The binder covered a surface of mixed character on the glutaredoxin domain of monothiol glutaredoxin-4 from Schizosaccharomyces pombe. There, acidic helices with exposed nonpolar side chains lay beside loops bearing aromatic residues and a small group of positive charges. The binder was a helical miniprotein of 86 residues.

Target sequence: NERLSTLTNAHNVMLFLKGTPSEPACGFSRKLVGLLREQNVQYGFFNILADDSVRQGLKVFSDWPTFPQLYIKGEFVGGLDIVSEMIENGELQEMLPN

Starting binder sequence: SLEERLREAMRRSDDPREVYRELRRAFGRDRERILARVAEEAAGLGEEERKEARRRVLAALWAEYARAEREFWRHFPAYAEEYDRQ

The two are predicted to dock like this:
Amino acid sequence: NERLSTLTNAHNVMLFLKGTPSEPACGFSRKLVGLLREQNVQYGFFNILADDSVRQGLKVFSDWPTFPQLYIKGEFVGGLDIVSEMIENGELQEMLPN
Amino acid sequence: SLEERLREAMRRSDDPREVYRELRRAFGRDRERILARVAEEAAGLGEEERKEARRRVLAALWAEYARAEREFWRHFPAYAEEYDRQ
């Protein structure tokens, strides 16, 4: 899907979440936003509640059924649990561009 | 492999919470063992070479875990829907 590829590559780090970083709409999205803020990670985002075709399409695109979803350089990295553990281990920064 | 251990856990249990916990635990053990080994093998290298060796191993570890967790969600679609509602 060309649109999904464009969205996932829109920024080096791209977050797909329920809601926005300023107003997350679910507990898991809120937790991940908080963790990224603590790590001073710059990222782009897309509120998947605003576009159901993107929401459903990303589940197939990434073969991953839950949100939030994090992408780095257009590649799916994981959801909350994977990214949380990367952060707890000090490993997320090693995966970032630069 | 982590995927093989996931499949073994899925054969032993129909409880997705128990299977997910076993997957996470198995990954933690693999991660500890493999990072310790690469640190020992890279000990004679310069700092940049050690960082790159570690980064390469970490990328492979997380990729393997993501493949296993993806298979986990495919196996338990009702649980994936429940989990996504959180």

All structures and changes in binding described here came from computation, not experiment. Every edit was made to the binder, always on the best design so far.

## Step 1: A80Q and Y83M

In binder helix 4, A80 rested on target P65, while Y83 lay against target F28 and T66 and hydrogen-bonded to D81. Think of A80Q with Y83M as a large predicted downgrade to binding. The variant could not be placed reliably on the target, so contacts could not explain the loss. Both edits were dropped.

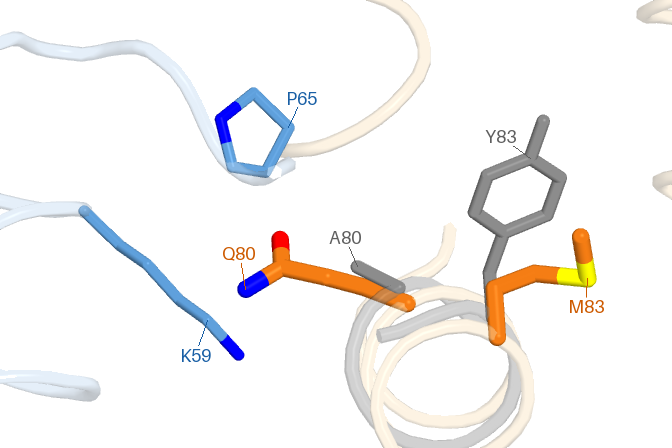
A80Q and Y83M with target K59 and P65, the old binder overlaid on the new pose (old side chains gray, new orange, target residues blue). Throughout, dashed lines are the polar contacts of just the one model drawn; the text counts only contacts that most of the models share.

## Step 2: D84H

Binder D84, in helix 4, formed salt bridges with target K18 and R55, touched T66 and hydrogen-bonded to K18 and the F67 backbone. Compared with the best design so far, the binder carrying D84H showed a large loss of predicted affinity. Histidine kept only the T66 contact, probably because it lacked the negative charge that paired with the basic residues. Aspartate stayed.

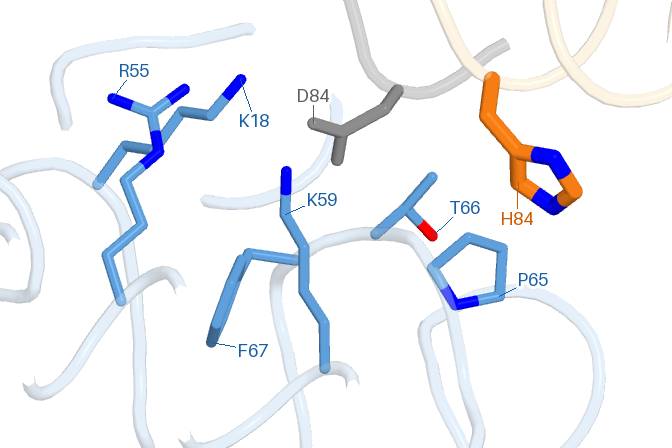
D84H with target K18, R55, K59, T66 and F67.

## Step 3: D84W

The same aspartate, partner to target K18 and R55, next became tryptophan. For the D84W variant, binding was expected to be far weaker than that of the best design so far. The binder shifted, W84 met target F28 and D81, and binder R24 lost its salt bridges. A bulky, neutral ring seemed a poor substitute for the charge, and it was discarded.

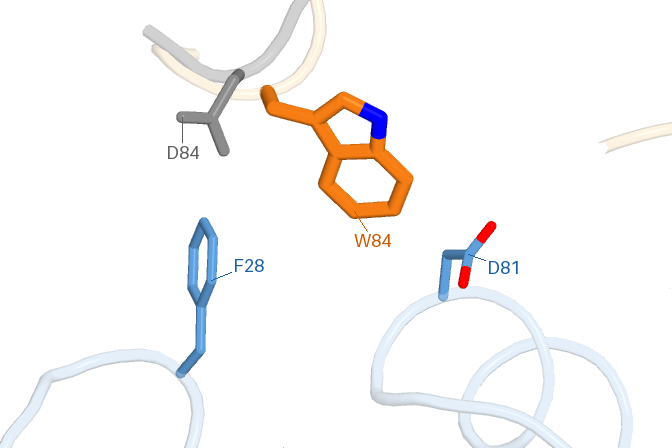
D84W with target F28 and D81, the old binder overlaid on the new pose.

## Step 4: Y20K, R31S and Q86N

In binder helix 2, Y20 hydrogen-bonded to target D81, while R31 touched target N89 and paired with E91. The binder's terminal Q86 met target G27 and F28. Think of Y20K, R31S and Q86N together as a large predicted upgrade.

K20 made a salt bridge with target D81, S31 only grazed target E91, and N86 touched target F28 while its backbone hydrogen-bonded to K18. The new charge pair plausibly helped, though no edit was tested alone. All three were carried forward.

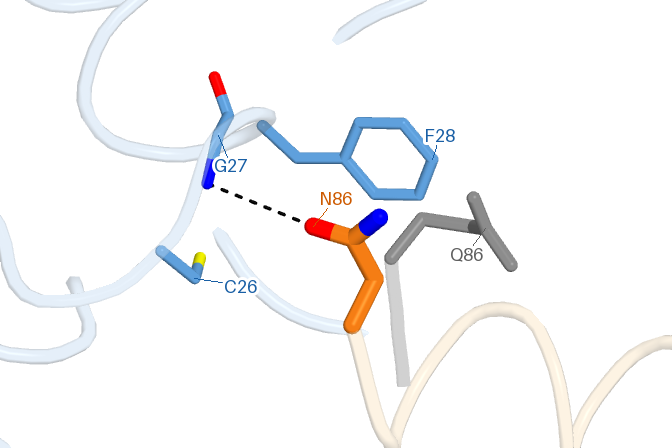
Q86N with target C26, G27 and F28.

## Step 5: R55Y, W73Y and D84N

In helix 3, the binder's own R55 brushed target E94, and W73 covered target W64, P65 and T66. Binder D84 now paired with target R55 and K59. Against the best design so far, the binder carrying R55Y, W73Y and D84N lost predicted affinity.

Y55 reached target M95, Y73 traded target T66 for a hydrogen bond to D81, and N84 made no salt bridges. The lost charge or the smaller ring may have been responsible. None was kept.

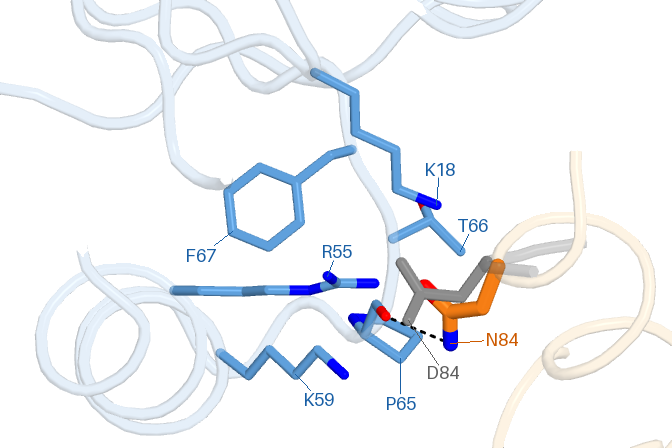
D84N with target K18, R55, K59, P65 and T66.

## Step 6: S31R and R55K

Binder S31 and R55 made only glancing contact with target E91 and E94, respectively. For the S31R and R55K variant, binding was expected to be slightly weaker than that of the best design so far. R31 regained its salt bridge to target E91 and K55 remained marginal, while binder L58 and Y65 each lost a contact. Those losses may have offset the bridge, and the pair was set aside.

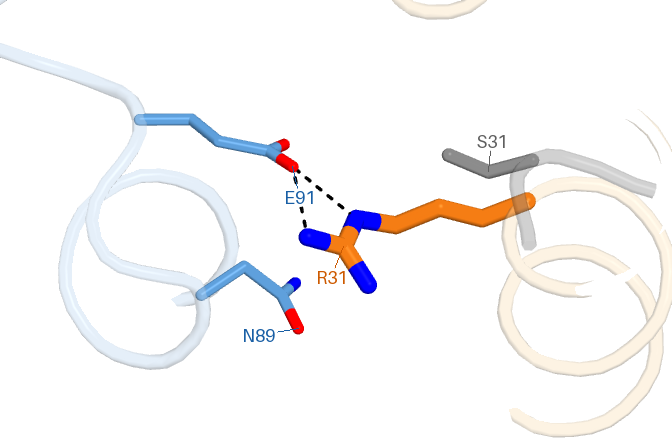
S31R with target N89 and E91.

## Step 7: R54S

Binder R54, in helix 3, formed salt bridges with target E91 and E94. Think of R54S as a large downgrade to modelled binding. Serine made no lasting contact, and binder L58 also lost touch with target E94. This acidic patch appeared to need a long, positively charged partner, and arginine was retained.

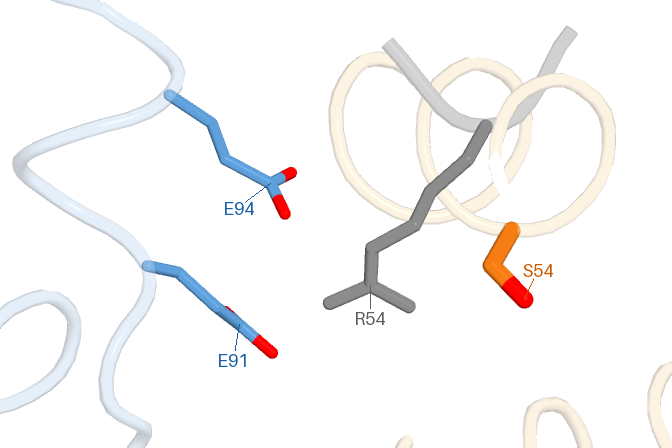
R54S with target E91 and E94.

## Step 8: S31R

Binder S31, which scarcely reached target E91, returned to arginine on its own. Compared with the best design so far, the binder carrying S31R showed essentially no change in predicted affinity.

R31 again touched target N89 and paired with E91, but some packing elsewhere was lost, so an added salt bridge need not bring a net gain. The result suggested that R31S had contributed little in step 4, and that R55K might explain the dip in step 6. Serine stayed.

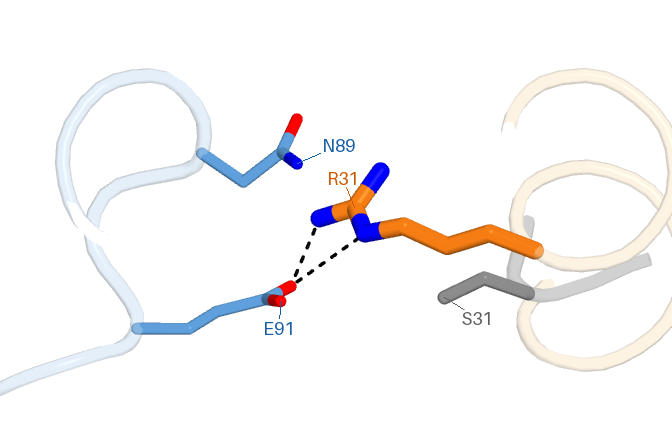
S31R beside target N89 and E91.

## Step 9: R24K, E69W and D84H

Binder R24, in helix 2, paired with target E85 and E88. E69, in helix 3, touched target W64 and I82 near the like-charged D81, and D84 paired with target R55 and K59. For the R24K, E69W and D84H variant, expected binding was on par with the best design so far.

K24 took over target D81 from binder K20, W69 lay against target W64, D81 and I82, and H84 hydrogen-bonded to target R55 and touched K18 and F67. These histidine contacts, or relief of repulsion at binder position 69, might explain the contrast with step 2. The edits were not adopted.

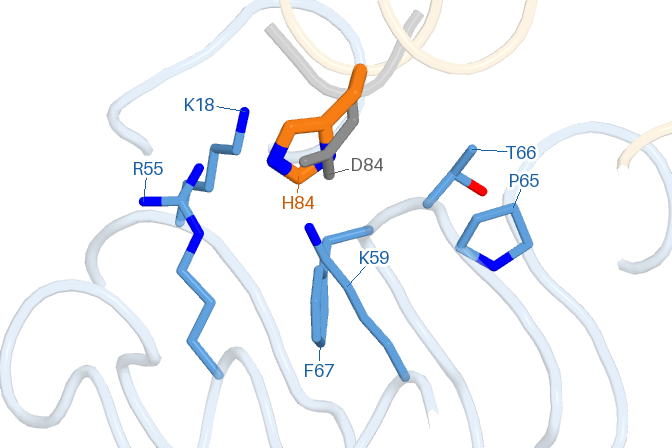
D84H with target K18, R55, K59 and F67.

## Step 10: W73M

Binder W73 spanned target loop residues W64, P65 and T66. Think of W73M as a predicted downgrade to binding. Methionine still met target W64 and P65 but missed T66, as tyrosine had in step 5. The broad tryptophan ring probably covered this loop better, and it stayed.

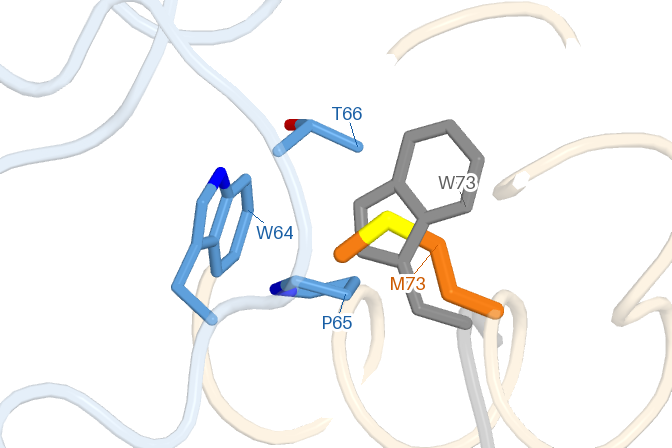
W73M with target W64, P65 and T66.

## Step 11: W62H, R70I and N86I

In binder helix 3, W62 sat against target I82, E85, M86 and M95 and hydrogen-bonded to E91. R70 bonded to the backbone of target S62 and D63 and touched W64 and F76, while terminal N86 met target K18 and F28. Relative to the best design so far, the binder carrying W62H, R70I and N86I showed a large loss of computed affinity.

The binder shifted. H62 kept only target I82 and M86, I70 only target D63, and I86 the same partners as before. The helix 3 edits thus seemed the likelier causes, but all three were dropped.

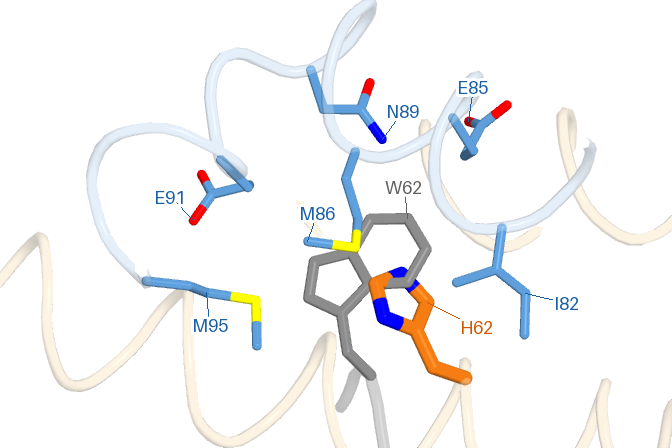
W62H with target I82, E85, M86, E91 and M95.

## Step 12: Y83V and N86Q

Binder Y83 touched target F28 and T66 and hydrogen-bonded to D81, while N86 contacted target K18 and F28. For the Y83V and N86Q variant, binding was expected to be stronger than that of the best design so far.

V83 kept both packing partners without the hydrogen bond, and Q86 rested on target F28. A compact nonpolar side chain apparently sufficed at position 83, but the contacts did not explain the gain. Both edits were carried forward.

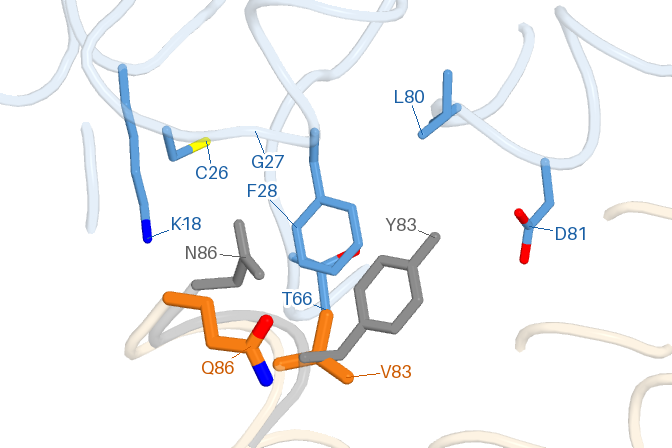
Y83V and N86Q with target K18, F28, T66 and D81.

## Step 13: R55Y, R85L and Q86Y

Binder R55 skimmed target E94, R85 in helix 4 hardly reached target K18, and Q86 touched target F28. Think of R55Y, R85L and Q86Y as a roughly neutral set for predicted binding. Y55 met target M95, L85 stayed peripheral, and Y86 added a backbone hydrogen bond to target K18. These edge positions seemed tolerant, although opposing effects could have cancelled. None was kept.

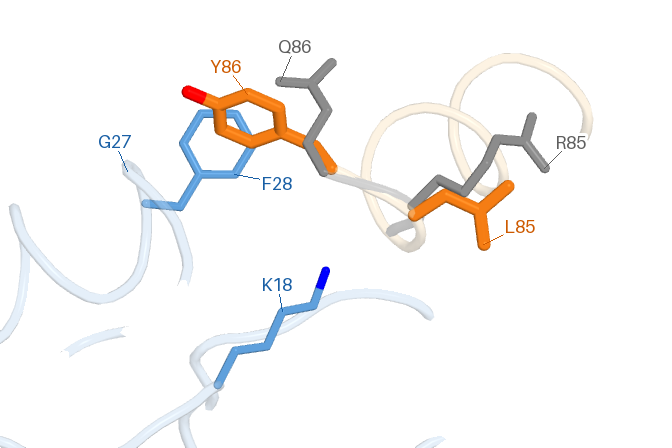
Q86Y and R85L with target K18, G27 and F28.

## Step 14: L58K, D84F and Q86E

Binder L58, in helix 3, leaned on target E91 and E94, D84 paired with target R55 and K59, and Q86 touched target F28. Compared with the best design so far, the binder carrying L58K, D84F and Q86E showed a steep loss of predicted affinity. No dependable binding arrangement emerged. Removing the aspartate was a plausible cause, but its effect could not be separated from the others, and all were discarded.

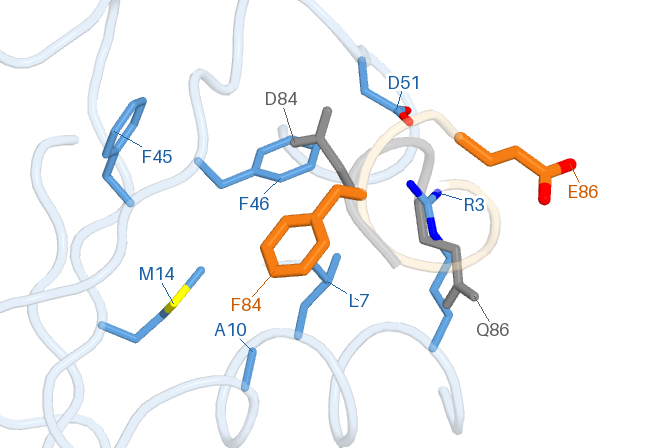
D84F and Q86E with target residues including M14, F45, F46 and D51, the old binder overlaid on the new pose.

## Step 15: W62Y

Binder W62 covered target I82, E85, M86 and M95 and hydrogen-bonded to E91. For the W62Y variant, binding was expected to be stronger than that of the best design so far. Tyrosine preserved all these contacts and also packed against target E91. Its ring probably covered the nonpolar patch more fully than histidine had, while its hydroxyl suited the glutamate. The edit was kept.

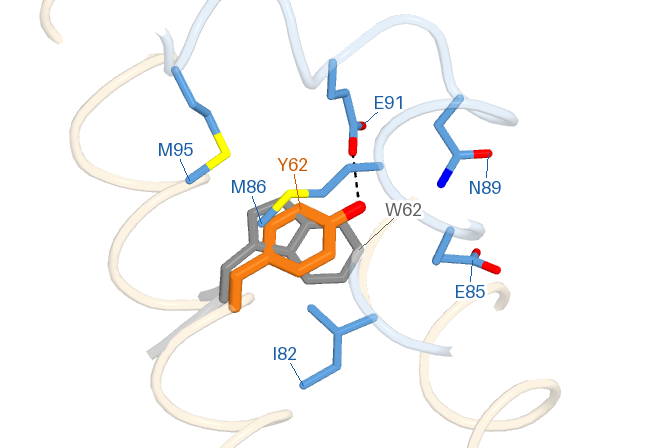
W62Y with target I82, E85, M86, E91 and M95.

## The resulting design

The best design overall came from step 15 and differed from the start by Y20K, R31S, W62Y and Y83V. It was predicted to bind far more strongly than the starting binder, with a confidently modelled interface.

Final binder sequence: SLEERLREAMRRSDDPREVKRELRRAFGRDSERILARVAEEAAGLGEEERKEARRRVLAALYAEYARAEREFWRHFPAYAEEVDRQ

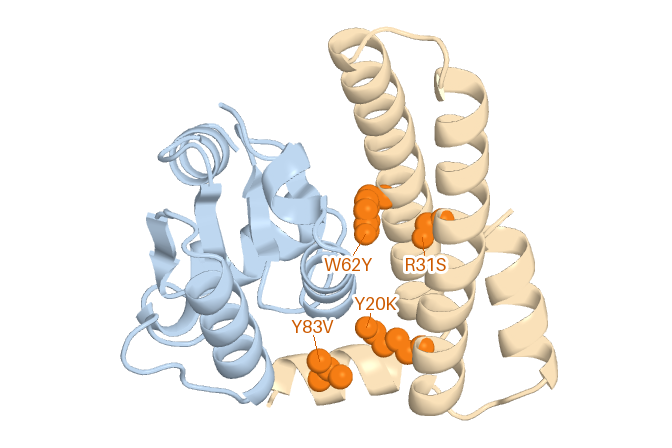
The final complex, with the target pale blue, the binder pale orange and side chains that differ from the start as orange spheres.

Along the target's acidic helices, the predictions favored positive binder side chains, most clearly R54 opposite target E91 and E94. Binder K20 and R24 supplied further salt bridges, though their effects were never isolated. Aromatic rings were preferred for packing: tyrosine at binder position 62 over target I82, M86 and M95, and tryptophan at 73 across the target's W64 to T66 loop. The favored design also kept binder R70 bonded to the target backbone, a compact valine at 83 against target F28, and aspartate at 84 facing target R55 and K59.

Binder positions 31, 55, 85 and 86 appeared more forgiving. The predictions argued against trimming R54 to serine, shrinking W73, or placing histidine at 62 together with isoleucine at 70. They also discouraged replacing D84, since every variant without it lost predicted affinity except for one combination that broke even.